The target is the co-chaperonin GroES from Coprobacillaceae.

Target sequence: MLKPLNKNIVLKKEEVENKTASGIILTTETKSLPTVGEVVAVGPQCENDLKEKDRVVFKEYSGTKVKLDGVEYIVIDEKDVLACIE

Starting minibinder sequence: SNNEPFHFFDAMWYLLRNFRRSKSGRTRMAILRQFGNIAEMLGISVPELIREIEEYRAERERRAAQQ

The two are predicted to dock like this:
């Protein structure tokens, strides 16, 4: 299991439905779409109220992808977390 | 509480909510940049995007309340 240091957090990216019920159709070229992740671990110096299993929206193209035992994670600075999903 | 799929506009609604609540200039700017990029991709203005997000969320909440 990855153990984040400093103010980093470990996320697993979630798939987000891009077919809307509102009638706005999103194209497949959605490079700036918000990305959603589930918190797996929180670094010891993080100041946010994040905990394991919280869901967050984070800054696109942020973080470093890490594969461990066939599972892909994203290690990201807590500052790049833009919102919590409640 | 409800079983509806989590949609792109749900994520956008949480960004909008945090933009309104946040005191961090860096966070607020990052969120605005995301909104600007998405609005450009959709060919609409940021105010129109915000209206669409809010309408989507209000409709989702109405459906949930009617169960």
């Amino acid at each position: 299991m990855l153990k984040p240091l400093n103010k980093n957090i470990v996320l697993k990216k979630e798939e987000v439905e891009n077919k809307t019920a509102s009638g706005i159709i999103l194209t497949t070229e959605t490079k700036s779409l918000p990305t959603v992740g589930e918190v797996v671990a929180v670094g010891p110096q993080c100041e946010n109220d994040l905990k394991e299993k919280d869901r967050v929206v984070f800054k696109e193209y942020s973080g470093t992808k890490v594969k461990l035992d066939g599972v892909e994670y994203i290690v990201i600075d807590e500052k790049d977390v833009l919102a919590c999903i409640e | 509480s409800n079983n509806e799929p989590f949609h792109f506009f749900d994520a956008m609604w949480y960004l909008l909510r945090n933009f309104r609540r946040s005191k961090s200039g860096r966070t607020r700017m990052a969120i605005l940049r995301q909104f600007g990029n998405i609005a450009e991709m959709l060919g609409i203005s940021v105010p129109e995007l915000i209206r669409e997000i809010e309408e989507y969320r209000a409709e989702r909440e109405r459906r949930a309340a009617q169960q």

Nothing here rests on a binding measurement; every structure and every effect is a prediction.

The first mutant, p.Ile38Val in helix 2 of the binder, is predicted to be highly advantageous. Isoleucine only grazes target Ser32, Leu33 and Pro34, whereas valine rests against Pro34. Binder Ala11 leaves that proline, but binder Gln34 reaches target Pro34 and Lys59, and binder Asn37 hydrogen-bonds to the backbone of target Ser32. A smaller side chain may let the helix settle closer. This mutant becomes the template, the best design so far, on which further replacements are made and against which they are judged.

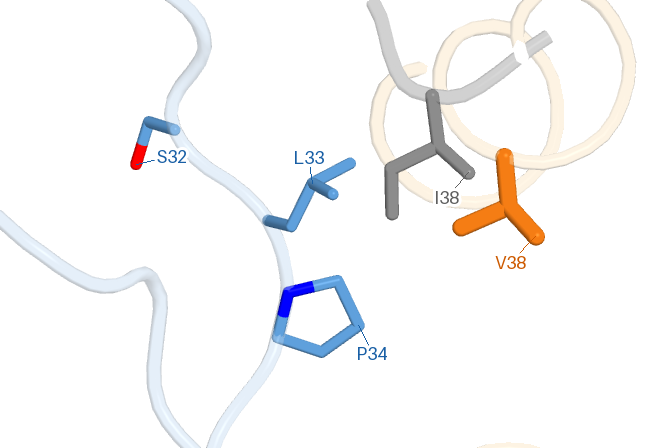
Binder p.Ile38Val, with the old side chain in gray, the new one in orange, and target Ser32, Leu33 and Pro34 in blue. Only one of the repeated predictions is pictured each time, with dashes for its possible hydrogen bonds; the discussion ignores those that don't recur across predictions.

Reversing a charge in the same helix, p.Arg33Glu, is predicted to be advantageous. Arginine has no stable partner, while glutamate makes glancing contact with target Lys59, and binder Gln34 gains a hydrogen bond to target Ser32. A negative charge probably suits the lysine's neighbourhood better than a positive one. Glu33 joins the template.

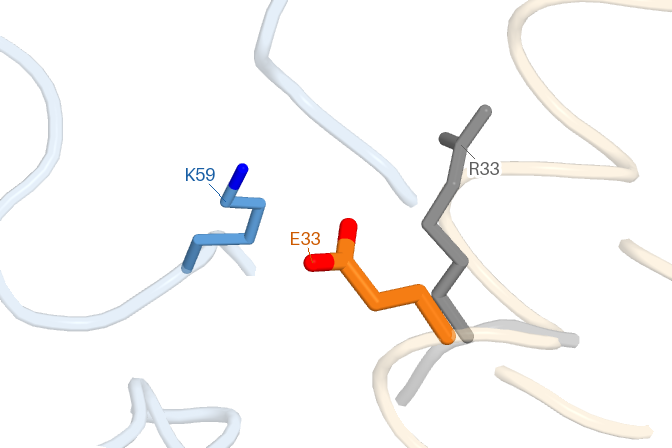
The p.Arg33Glu replacement beside target Lys59.

The p.Leu42Val mutant, also in helix 2, is predicted to be damaging. Both side chains lie against target Ile24, so the contacts offer no clear explanation. The template keeps leucine.

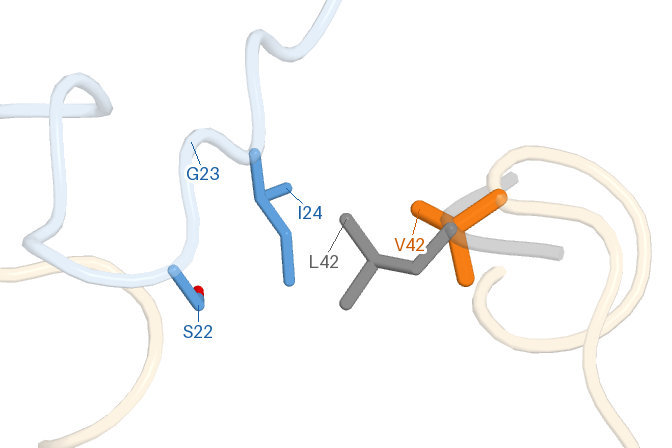
Binder p.Leu42Val with target Ser22, Gly23 and Ile24.

In the binder's N-terminal loop, p.Phe6His is predicted to be damaging. Phenylalanine nestles among target Val16, Val36, Arg55 and Ile85. Histidine keeps the backbone hydrogen bond with target Glu17 and bonds to Arg55, but leaves the hydrophobic residues, and binder His7 slips off Glu17. The new polar bond seems a poor exchange for nonpolar burial, and Phe6 stays.

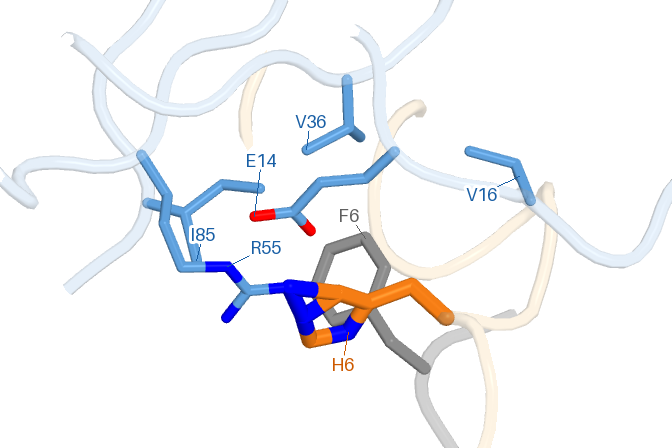
The p.Phe6His replacement among target Glu14, Val16, Val36, Arg55 and Ile85.

Restoring isoleucine with p.Val38Ile is predicted to be severely damaging. Either residue touches target Pro34, but binder Met12 loses that proline, and binder Gln34 and Asn37 lose their hydrogen bonds to target Ser32. As in the opposite exchange, the extra carbon appears to hinder the seating of nearby residues. Valine remains.

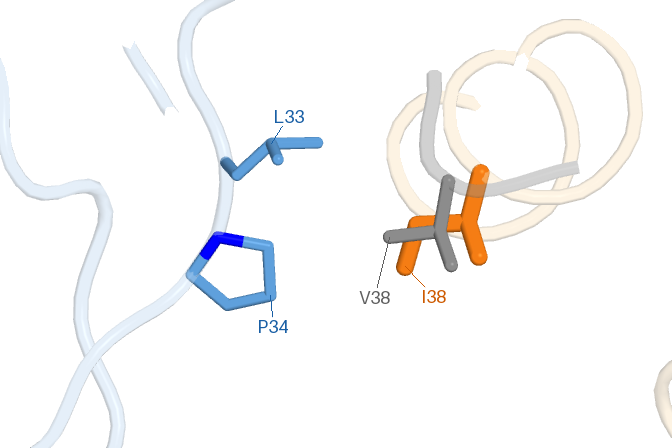
Binder p.Val38Ile next to target Leu33 and Pro34.

At the start of helix 1, p.Phe8Leu is predicted to be advantageous. Leucine preserves the backbone hydrogen bond with target Glu17 and the contact with Pro34, and also reaches target Leu26. Binder Met41 picks up target Thr28, although binder Phe6 parts from target Arg55, and binder Met12 and Val38 from Pro34. A branched aliphatic group may fit between Leu26 and Pro34 better than a flat ring. Leu8 is carried forward.

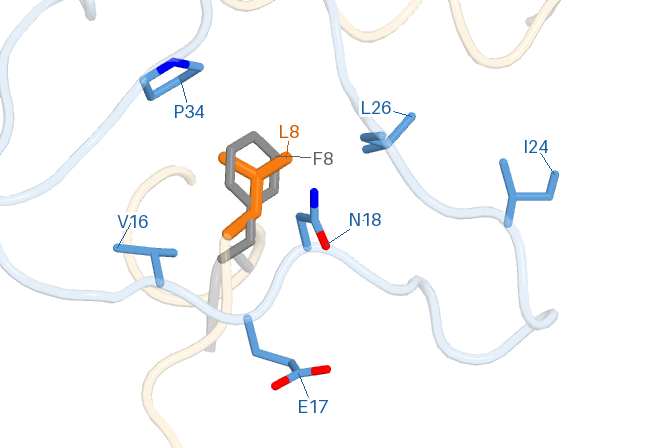
The p.Phe8Leu replacement with target Val16, Glu17, Asn18, Ile24, Leu26 and Pro34.

Further along helix 1, p.Leu15Val is predicted to be severely damaging. Leucine spans target Pro34, Val57 and Leu82, while valine trades Pro34 for Ala83. Binder Met12 regains the proline, but the salt bridge from binder Arg26 to target Asp80 disappears. Valine is probably too short to cover this hydrophobic patch, and it is also a poorer helix former. Leu15 is retained.

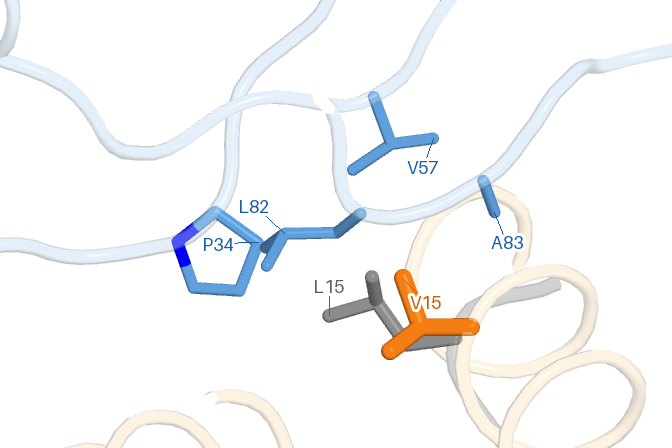
Binder p.Leu15Val facing target Pro34, Val57, Leu82 and Ala83.

The prediction for p.Leu8Trp is that it is damaging. Tryptophan keeps target Pro34 but gives up Leu26 for Asn18 and Leu33. Binder Ala11 and Met12 now touch the proline, yet binder Leu15 loses it, and binder Gln34 loses its hydrogen bond to target Ser32 and its contact with Leu33. The bulky indole seems to displace useful neighbours, so the template is unchanged.

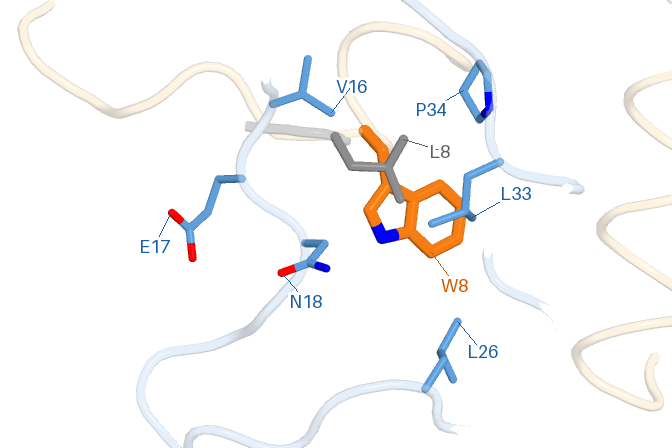
The p.Leu8Trp replacement amid target Val16, Glu17, Asn18, Leu26, Leu33 and Pro34.

In helix 2, p.Gln34Glu is predicted to be damaging. Glutamine hydrogen-bonds to target Ser32 and lies along Leu33, Pro34 and Lys59. Glutamate forms a salt bridge with Lys59 but releases Ser32 and Leu33. Binder Asn37 also loses its bond to Ser32, and binder Met41 leaves target Leu26 and Thr27. The ion pair apparently cannot make up for a looser hold on this target loop. Gln34 stays.

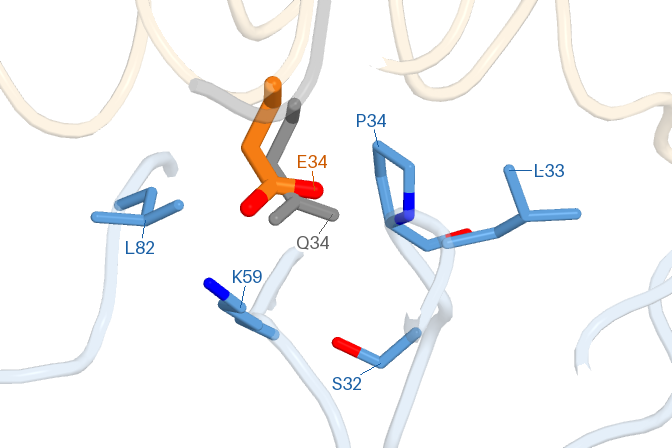
Binder p.Gln34Glu with target Ser32, Leu33, Pro34, Lys59 and Leu82.

A polar replacement in helix 1, p.Leu8Gln, is predicted to be damaging. Glutamine maintains the backbone bond with target Glu17 and the contact with Leu26, but touches Val16 in place of Pro34. Despite new contacts elsewhere, including binder His7 with target Thr20, an amide probably suits this nonpolar site less well than leucine, which is kept.

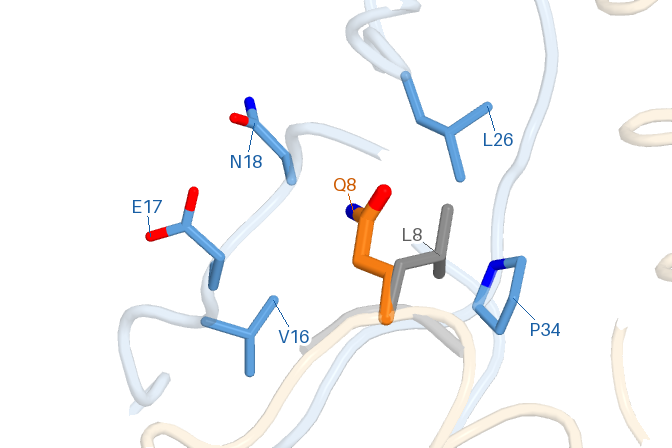
The p.Leu8Gln replacement near target Val16, Glu17, Asn18, Leu26 and Pro34.

The helix 1 mutant p.Tyr14Arg is predicted to be damaging. Tyrosine leans on target Ile85 and hydrogen-bonds to the backbone of Glu86, whereas arginine retains only Ile85. Binder Arg17 loses its salt bridge with Glu86, and binder Asn18 its contact with target Ala83. The ring may organize this edge of the interface in a way that a flexible cation cannot. Tyr14 remains.

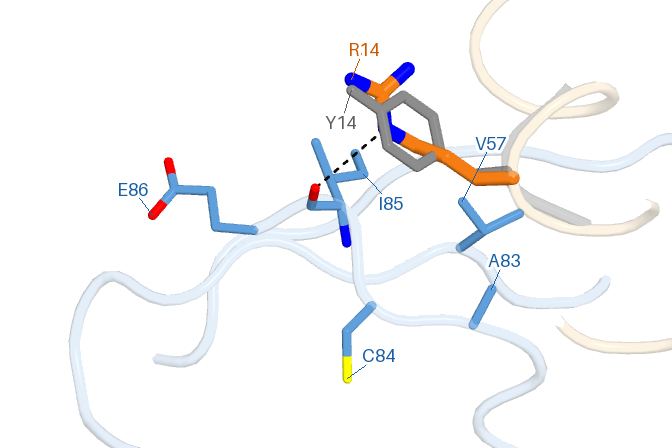
Binder p.Tyr14Arg alongside target Val57, Ala83, Cys84, Ile85 and Glu86.

With p.Leu8Ala, the effect is predicted to be severely damaging. The backbone bond with target Glu17 survives, but a methyl group reaches neither Leu26 nor Pro34. Binder Ala11 and Met12 take up contact with the proline, while binder Gln34 loses target Leu33, Lys59 and its hydrogen bond to Ser32. Taken together, the variants suggest that position 8 needs a medium-sized hydrophobic group, and leucine stays.

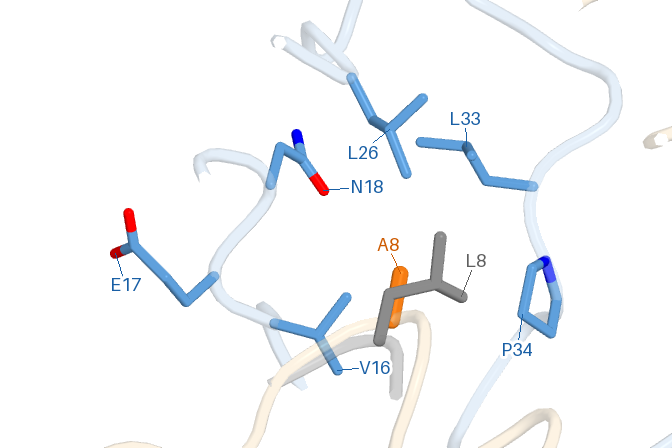
The p.Leu8Ala replacement with target Val16, Glu17, Asn18, Leu26, Leu33 and Pro34.

Back in helix 2, p.Asn37Met is predicted to be damaging. Both residues touch target Lys31, but the methionine side chain can only rest against Ser32, where asparagine hydrogen-bonds to the backbone. Binder Gln34 shifts its own bond to that backbone and leaves target Leu33. The salt bridge that binder Glu33 makes with target Lys59 in the template is also lost. Asn37, which is kept, may hold this polar network in register.

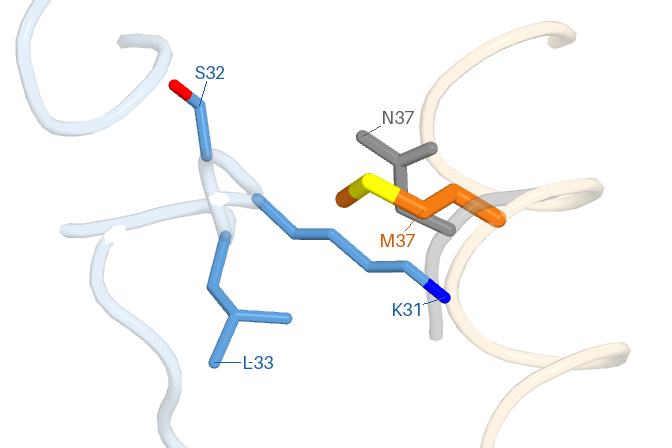
Binder p.Asn37Met beside target Lys31, Ser32 and Leu33.

In helix 1, p.Asn18Met is predicted to be damaging. Methionine still touches target Ala83 but cannot reproduce asparagine's hydrogen bond to the backbone of target Leu82. With no other contact changing, that bond is the likely cause. The template keeps Asn18.

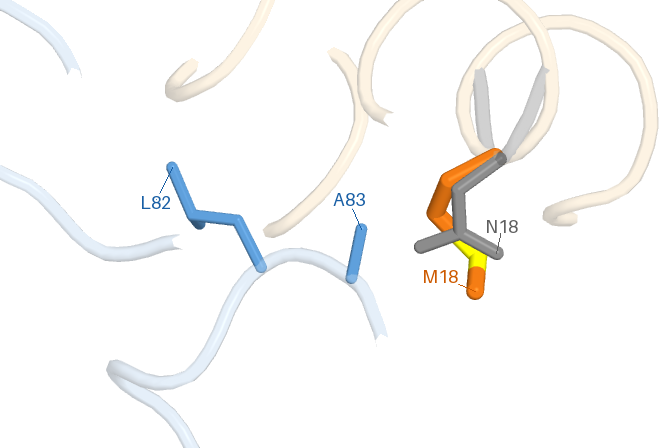
The p.Asn18Met replacement next to target Leu82 and Ala83.

The p.Phe9Thr mutant, near the start of helix 1, is predicted to be severely damaging. Phenylalanine only brushes target Thr20, yet with threonine the binder cannot be placed reliably on the target. So slight a contact does not explain the result. The ring might support the binder's own fold, but that is conjecture. Phe9 is retained.

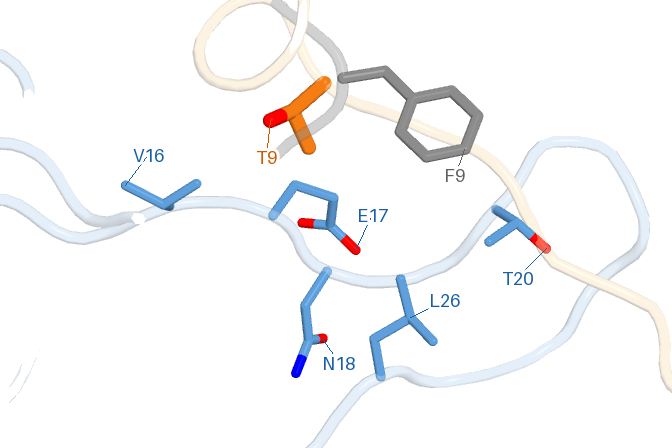
The p.Phe9Thr mutant laid onto the template's pose, with target Val16, Glu17, Asn18, Thr20 and Leu26.

Removing a charge from helix 2, p.Glu40Gln, is predicted to be tolerated, with an essentially neutral effect. The salt bridge with target Lys31 fades to a light touch, while binder Phe6 regains target Arg55. Either the ion pair contributes little or the regained contact offsets its loss. Without a clear gain, the template keeps Glu40.

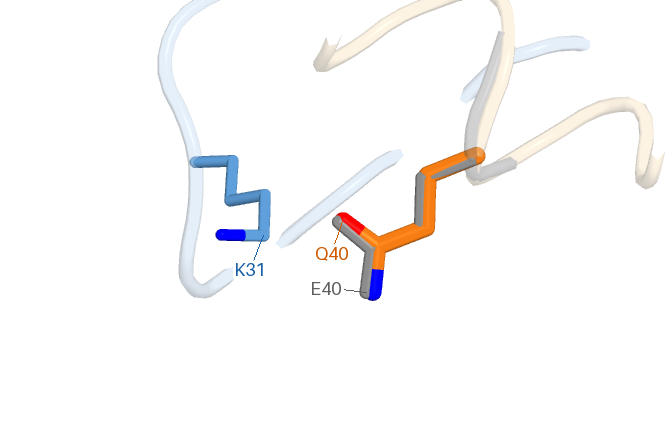
Binder p.Glu40Gln and target Lys31.

An aromatic replacement in helix 1, p.Asn18Tyr, is predicted to be severely damaging. Tyrosine lies against target Ala83 and Cys84 and hydrogen-bonds to the Cys84 backbone, but the bond to the Leu82 backbone is gone. Methionine lacks that same bond, which suggests that its precise location matters, and the ring's bulk may add a further cost. Asparagine stays.

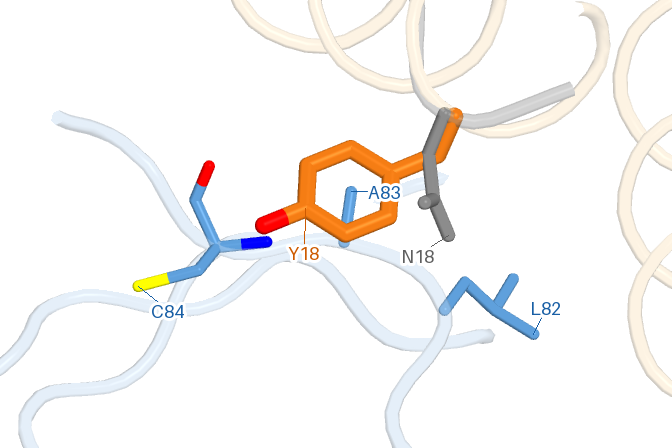
The p.Asn18Tyr replacement facing target Leu82, Ala83 and Cys84.

For p.Glu33Trp in helix 2, the predicted effect is damaging. Glutamate pairs with target Lys59, whereas tryptophan finds no lasting partner. Binder Leu8 also loses target Leu26, and binder Met41 loses target Thr28. Since both arginine and tryptophan fare worse than glutamate, charge complementarity is the probable preference here. Glu33 remains.

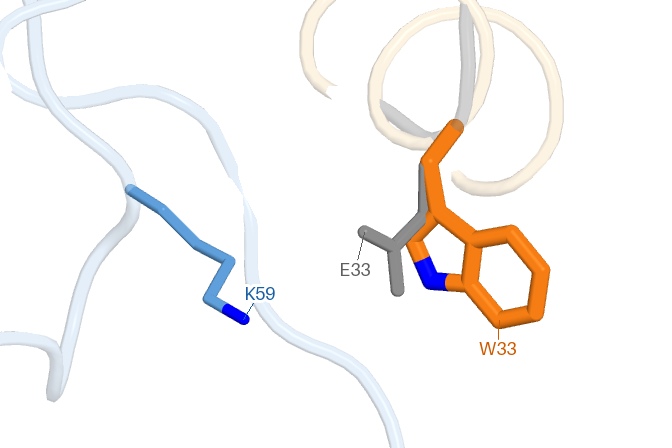
Binder p.Glu33Trp near target Lys59.

The best design overall is p.Phe8Leu+p.Arg33Glu+p.Ile38Val, a combination predicted to be highly advantageous relative to the starting minibinder.

Final sequence: SNNEPFHLFDAMWYLLRNFRRSKSGRTRMAILEQFGNVAEMLGISVPELIREIEEYRAERERRAAQQ

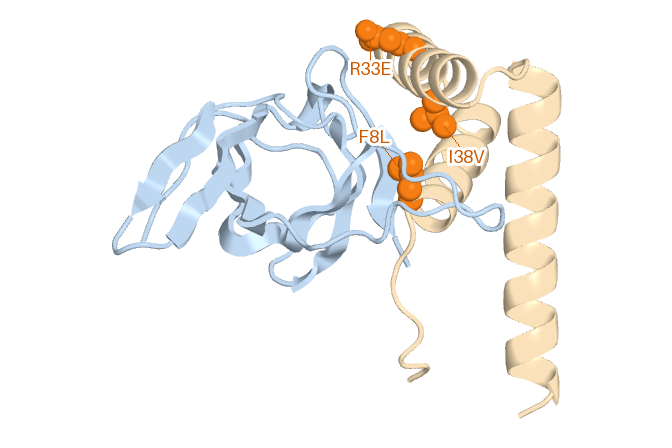
The whole final complex, with the target in pale blue, the binder in pale orange and the side chains that differ from the start as orange spheres.

Against this GroES, the predictions favor closely sized hydrophobic side chains at the centre of the interface. Binder Phe6 covers target Val36 and Ile85, binder Leu8 fits between target Leu26 and Pro34, and binder Leu15 spans target Pro34, Val57 and Leu82. Elsewhere in the binder, valine is preferred to isoleucine at position 38, leucine to valine at 42, and phenylalanine to threonine at 9, although direct contacts say little about why.

Around this centre, the predictions favor polar groups that reach particular partners. Binder Tyr14, Asn18 and Asn37 bond to the target backbone at Glu86, Leu82 and Ser32, respectively. A neutral Gln34 on the binder also engages Ser32, and an acidic residue at binder position 33 complements target Lys59, whereas the charge at position 40 appears dispensable. The changes to avoid, by these predictions, are shortening the interface leucines, placing bulky or polar groups at position 8, exchanging Phe6 for a more polar ring, and giving up an established hydrogen bond for added bulk or charge.